# A nanobody against the helical face of a carrier domain-containing protein

The site on this target, a carrier domain-containing protein, posed a problem of mixed chemistry. Its helices expose nonpolar side chains among acidic and basic ones, so a binder has to cover the greasy surface without burying charges that lack a partner.

Target sequence: MTRDEIQKAIIAIFADQFEIDNPGLEDDLREVHEFDSIDAIELLREIEILLGAQLSRDEKKAAMEIRTINQIVDYVVGLDARRRSED

Starting nanobody: QVQLVESGGGLVQPGGSLRLSCAASGFTIGDYDMTWVRQAPGKGPEWIAVIWDDGSIIRTDSTKGRFTISRDNAKNTLYLQMTSLKPEDTALYYCAKVRAVRGGKSYRGPGTQVTVSS

Here is the predicted structure of the unmutated complex.
Amino acid sequence: MTRDEIQKAIIAIFADQFEIDNPGLEDDLREVHEFDSIDAIELLREIEILLGAQLSRDEKKAAMEIRTINQIVDYVVGLDARRRSED
Amino acid sequence: QVQLVESGGGLVQPGGSLRLSCAASGFTIGDYDMTWVRQAPGKGPEWIAVIWDDGSIIRTDSTKGRFTISRDNAKNTLYLQMTSLKPEDTALYYCAKVRAVRGGKSYRGPGTQVTVSS
């Protein structure tokens, strides 16, 4: 997937699953949208669905400290690139 | 009806230990991702540890390995073992059930207060 495709997918997840429409890409999700740690765990499930694969323990832990949409997109770009190289 | 009830909090001196319990009803705890979260006065919620339905665990680095999540599926209960408690650990601690399916609902308990003070 391209970065733009991943960004569109993440924004759709936020609209559909968290009822957060058109978040600013650099919004602090905790402070601006009350996006908490329970939401982050739910998002990891959505990312697994998007990529069609389970995340490792280390990958899940790295995600728990993310604060912005841009950071989520960069994180998923890295995950997708890693799987493509393992094919 | 989903219910989560935390217990085991209280006043403890620095260096002490506590074991928090989260008794679950209305669902089977081992089928869901579960987490402990704390909220100190004047601060936002801070995740402590997660146990996934497959039994895998992560925990936050901020507690430096002093806190351990576990579960007992036979008792339908989640635990947080806390050791070497410090004043900065003073917070409301609550457990949460994370939804397993899209459109489902996540639930959290009312929490149990932990106060670390001499």

All structures and binding outcomes here were computed, and none was tested experimentally. Residues are numbered sequentially along each chain, not by an antibody scheme. Each step made one or two swaps in the current lead, the best binder up to that point.

In the starting model, binder T35, V50, A96 and V98 covered the target's I38 and I41, and framework W47 lay against target S37 and M64. Around them, binder D33 and D53 paired with target R45, while CDR3 arginines met target E42 and E46.

## The loops across the helical face

Step 1. The binder bearing I58M in CDR2 and S106L in CDR3 was predicted to engage the target far less tightly than the starting design. Binder I58 had rested against target R57 and K61, and binder S106 had hydrogen-bonded to target E42. Leucine cannot make that side-chain bond, but the variant could not be placed reliably, so neither swap could be singled out.

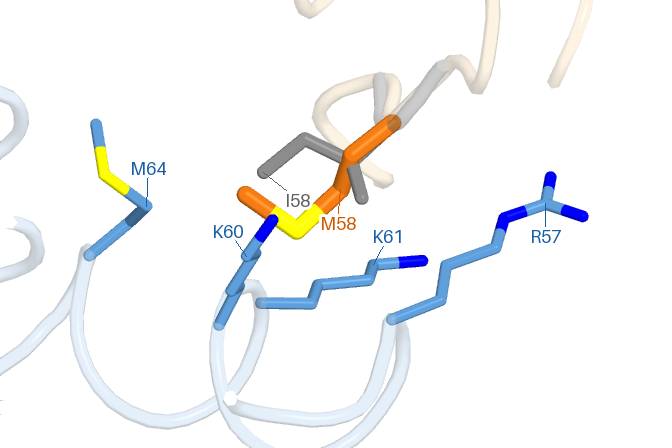
I58M laid onto the earlier pose near target R57 and K61, with the old side chain gray, the new one orange and target residues blue. These views use one predicted model apiece and draw its polar contacts as dashes; the discussion ignores those that don't recur across predictions.

Step 2. R102Y and S106V, both in CDR3, were assessed together, and the modelled binder fell far short of the current lead. Y102 reached target D16 and stayed against Q17, but gave up arginine's salt bridge to target E46. V106 touched target I38 and E42 without serine's hydrogen bond. Binder R99 also lost its bridge to E46, so poorer overall pairing with the target's glutamates was a plausible cause.

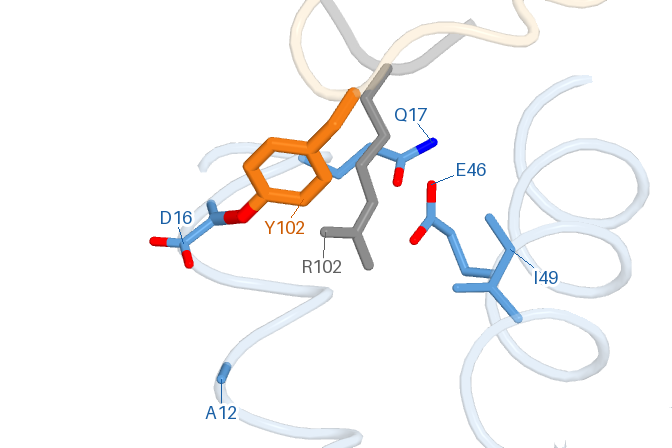
R102Y beside target D16, Q17 and E46.

Step 3. With T35Y in CDR1, the predicted complex weakened greatly. Threonine had sat against target I41, whereas the tyrosine variant had no dependable binding pose. The ring was probably too large for this central position.

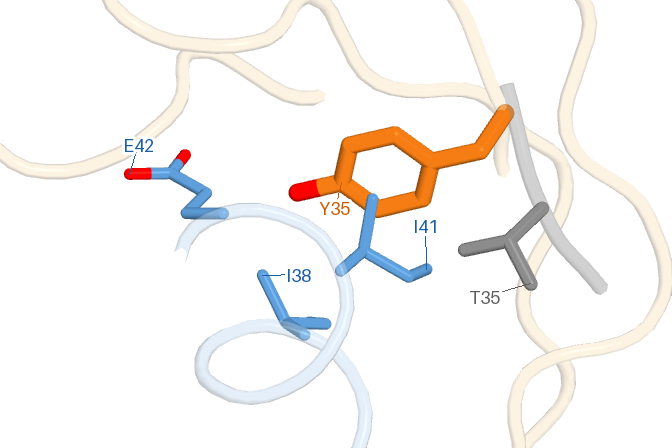
T35Y with target I38, I41 and E42.

## CDR2 at the basic patch and the CDR3 tip

Step 4. Next came S56E in CDR2 and V101P in CDR3, which greatly helped predicted binding. Neither original residue had a steady contact. E56 now lay along target R57 and formed a salt bridge with target K60, while P101 settled against target R45 and I49. An acid suits that basic patch and proline offers a compact nonpolar surface, so either could have contributed. Binder R99 traded its bridge to target E46 for a hydrogen bond to the target's Q17 backbone. This variant became the current lead.

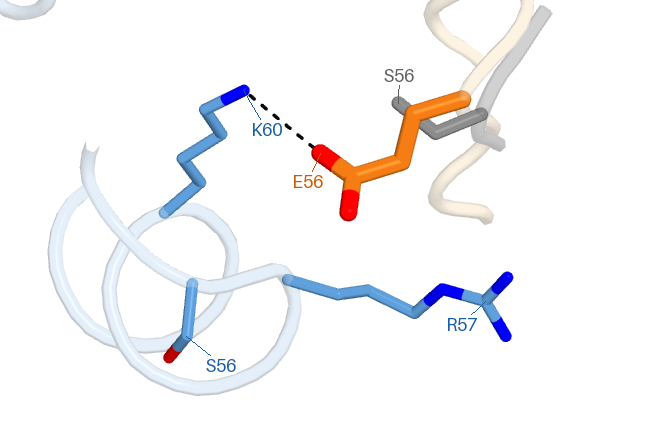
S56E facing target R57 and K60.

Step 5. Against the current lead, the variant with E56R and I57R in CDR2 ranked far lower for predicted binding. Binder E56 had paired with target K60, and binder I57 had made a backbone hydrogen bond to target R57. No trustworthy pose emerged, although repulsion between the added arginines and the basic patch was a reasonable inference.

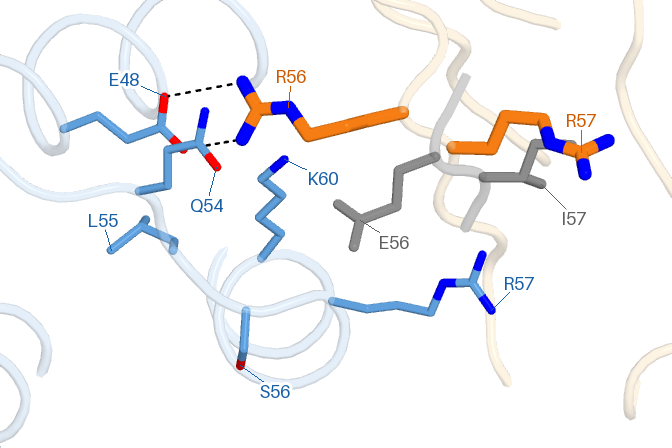
E56R and I57R near target Q54, R57 and K60.

Step 6. The binder bearing A100R in CDR3 was expected to hold the target much less tightly than the current lead. Neither alanine nor arginine made a lasting contact. Elsewhere, binder R59 lost its backbone hydrogen bond to target K61, while binder E56 gained a bridge to target R57. These mixed shifts did not explain so large a drop.

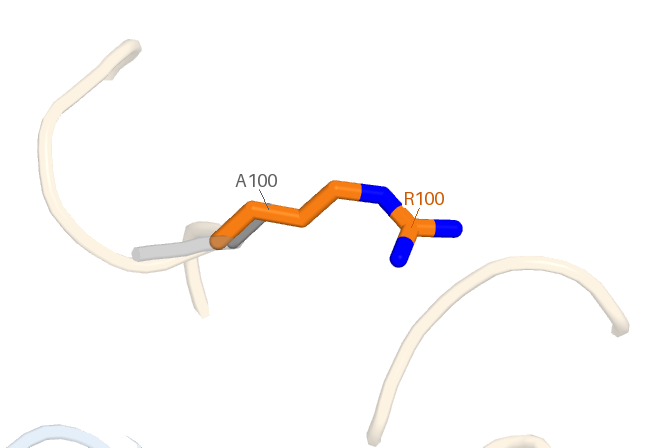
A100R, with no target residue close enough to draw.

Step 7. W52E in CDR2 and R99L in CDR3 were evaluated, and the binder heavily underperformed the current lead in the prediction. The swaps removed an aromatic ring from against target K60, along with the arginine that engaged target E42 and Q17. Either loss could have mattered, and the pose was too uncertain to show new contacts.

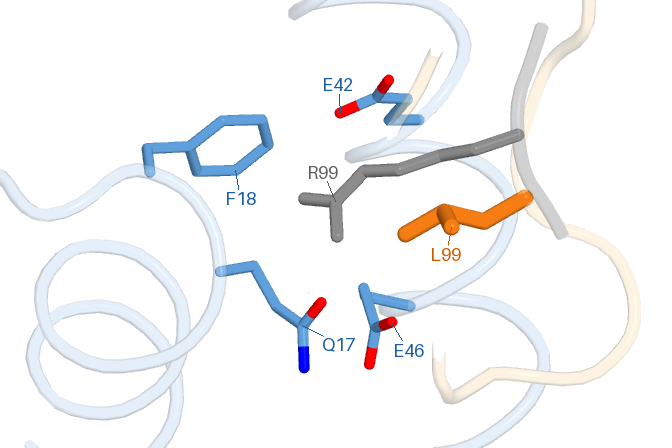
R99L near target Q17, E42 and E46.

## The nonpolar centre and its rim

Step 8. Owing to I29L and T35I, both in CDR1, the modelled complex strengthened. Position 29 had no steady target contact before or after. Where T35 had touched target I41, I35 met target S37, and binder D33 now packed against I41. A modestly larger nonpolar residue may fit where tyrosine did not, though an indirect effect of L29 remained possible. Both swaps were carried forward.

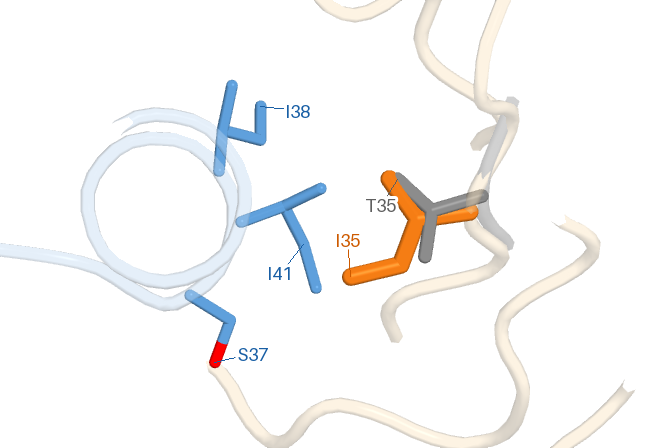
T35I beside target S37, I38 and I41.

Step 9. A100R came up again, now on the updated lead, and it hurt predicted binding. Position 100 still had no steady partner. Binder R102 gained a backbone hydrogen bond to target Q17 and binder P45 lost one to target R30, leaving the cause unclear.

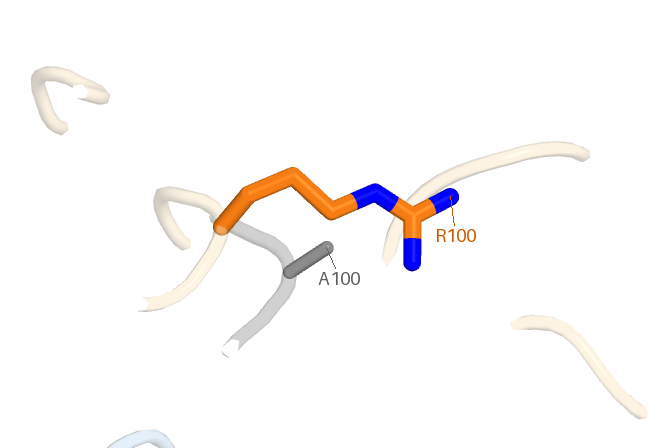
A100R, with no target residue within drawing range.

Step 10. Benchmarked against the current lead, the variant with R59E in CDR2 and R99Y in CDR3 ranked far lower for computed binding. Position 59 kept its backbone hydrogen bond to target K61, although binder K64 came near that like charge. Y99 still touched target E42 but lost the salt bridge to it and the hydrogen bond to target Q17. A neutral ring seemed a poor substitute for arginine there.

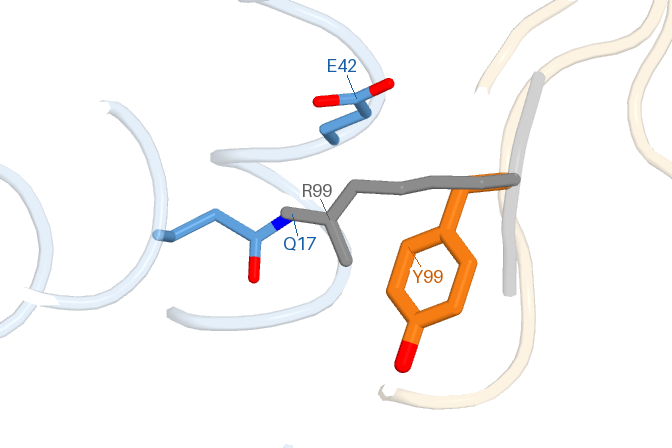
R99Y with target Q17 and E42.

Step 11. The binder carrying I58V in CDR2 and V98S in CDR3 was predicted to grip far less tightly than the current lead. V58 retained isoleucine's contacts with target R57 and K61. S98 stayed against target E42 but no longer covered I41, and binder P101 came away from target I49. Lost nonpolar packing was a likely cost, though the swaps were not separated.

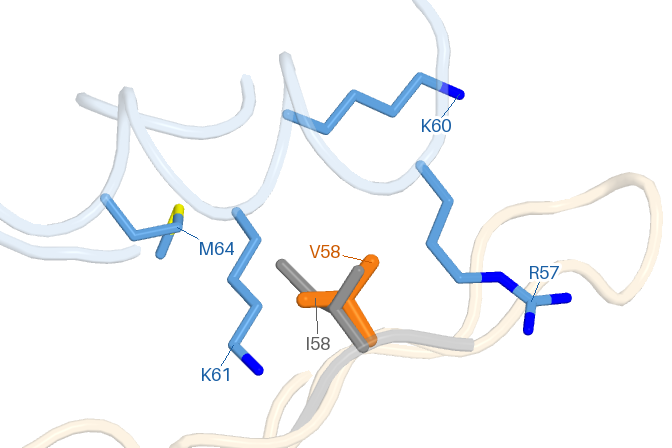
I58V near target R57, K61 and M64.

## The CDR2 strand

Step 12. I57V and R59T were assessed, and the modelled binder performed about like the current lead, which was retained. Binder I57 had only grazed target R57, whereas V57 made a backbone hydrogen bond to it. T59 preserved the backbone bond to target K61. Main-chain bonds need no particular side chain, which may explain the tolerance.

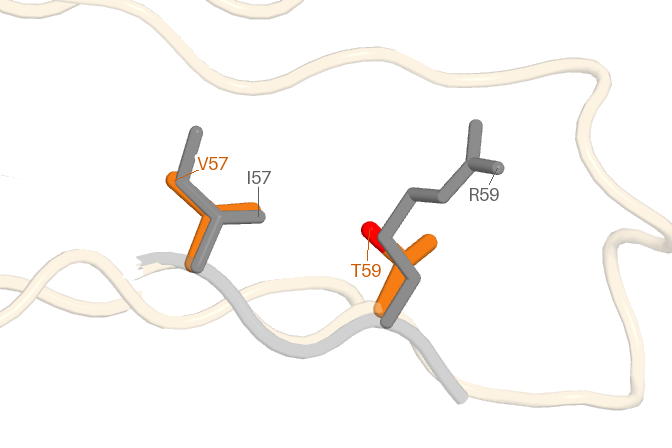
I57V and R59T, with no target residue near enough to show.

Step 13. With E56R alone, the predicted complex weakened. Glutamate's salt bridge to target K60 disappeared, and the arginine merely brushed target L55, S56 and R57. A new hydrogen bond from binder D54 to target Q54 apparently did not compensate. This single swap supported a preference for negative charge at binder position 56.

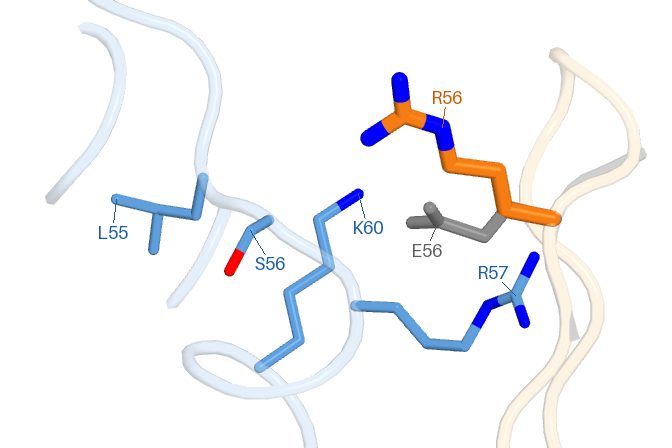
E56R beside target L55, S56, R57 and K60.

Step 14. Then came R59E by itself, which left predicted binding about unchanged and was not kept. The backbone hydrogen bond to target K61 survived the charge reversal. Because step 10 started from the same lead, its large loss pointed to R99Y.

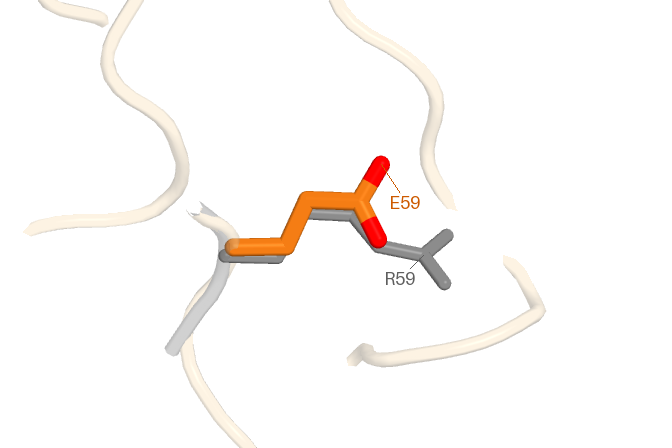
R59E, with no target residue close enough to appear.

## CDR3 and CDR2 around the central helix

Step 15. Compared with the current lead, the CDR3 variant A96D ranked far lower for predicted binding. Both residues touched target I38, but aspartate put a charge against a hydrocarbon side chain, probably at a steep cost in lost hydration. Binder D33 also lost its packing against target I41, and binder R59 its backbone bond to target K61.

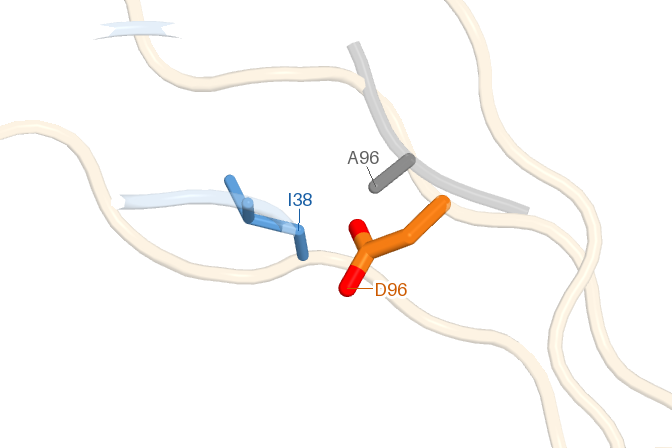
A96D next to target I38.

Step 16. The binder bearing R99H and S106Y in CDR3 was predicted to engage far less tightly than the current lead. H99 hydrogen-bonded to target E42 but lacked arginine's salt bridge and its link to target Q17. Y106 exchanged serine's bond to E42 for contacts with target D36 and I38, and binder P101 left target R45 and I49. The new contacts seemed worth less than the old.

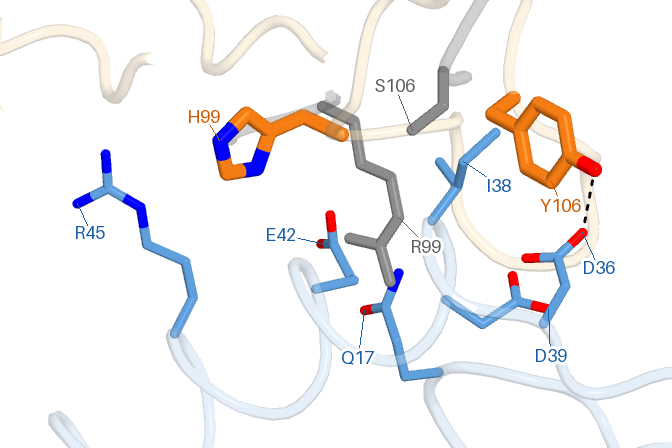
R99H and S106Y among target Q17, D36, I38 and E42.

Step 17. Owing to W52F in CDR2, the computed complex strengthened. Tryptophan had lain against target I41 and K60, while phenylalanine kept K60 and reached target L44. Binder W47 also gained a hydrogen bond to target E65. The smaller ring may have seated better between the helices, and this variant became the current lead.

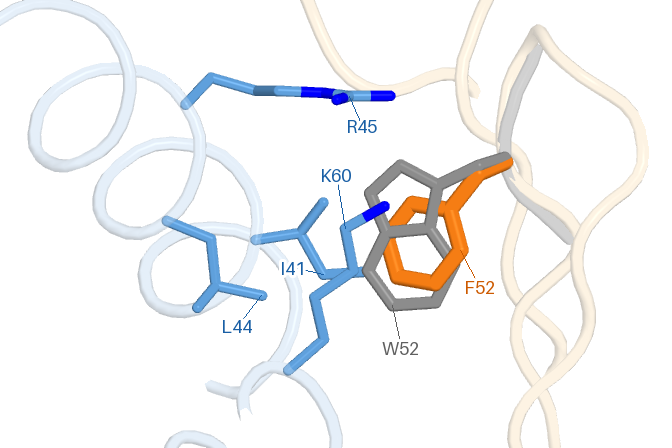
W52F with target I41, L44 and K60.

Step 18. R99Q and S106Y in CDR3 were assessed, and the modelled binder greatly underperformed the current lead. Q99 made only a backbone hydrogen bond to target E42, Y106 again turned to target D36 and I38, and binder W47 lost its bond to target E65. As in step 16, stripping E42 of its charged partner and its serine bond was a likely cause.

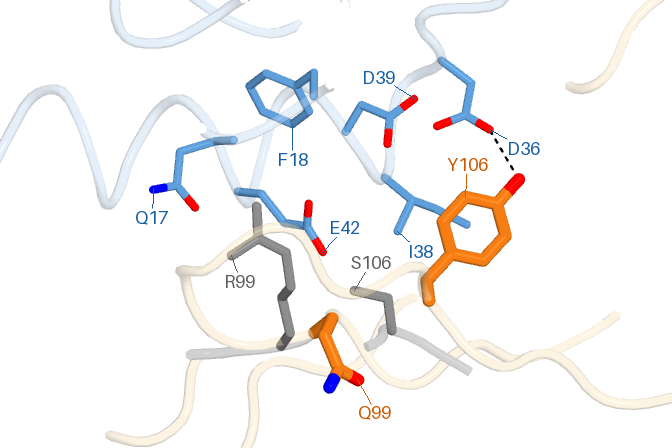
R99Q and S106Y near target Q17, D36, I38 and E42.

## The interface as a whole

The best design was that of step 17, carrying I29L, T35I, W52F, S56E and V101P. It ranked far above the start for predicted binding, and its interface was modelled with confidence.

Final sequence: QVQLVESGGGLVQPGGSLRLSCAASGFTLGDYDMIWVRQAPGKGPEWIAVIFDDGEIIRTDSTKGRFTISRDNAKNTLYLQMTSLKPEDTALYYCAKVRAPRGGKSYRGPGTQVTVSS

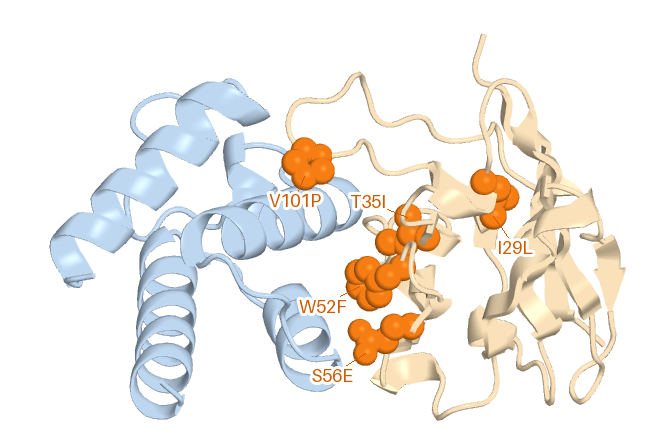
The final complex, with the target pale blue, the binder pale orange and the side chains changed from the start as orange spheres.

At the centre, the predictions favored compact nonpolar side chains: binder I35, V50, A96 and V98 over target S37, I38 and I41, with phenylalanine preferred to tryptophan at position 52 beside target L44. Binder W47 and P101 extended this cover to target M64 and I49, respectively.

At the rim, they favored complementary charge, most clearly binder E56 against target K60 and binder R99 against target E42. Binder D33, D53 and D61 also paired with basic target residues but were never varied. Binder I58 and S106 looked worth keeping, although they were only changed alongside other swaps. Position 59 bonded through its backbone and tolerated different side chains.

The predictions argued against tyrosine at binder position 35, an acid at 96, arginine at 56 or 100, and variants that gave up V98 or R99. Overall, they favored a snug nonpolar centre, with acids facing the target's basic patch and an arginine facing its E42.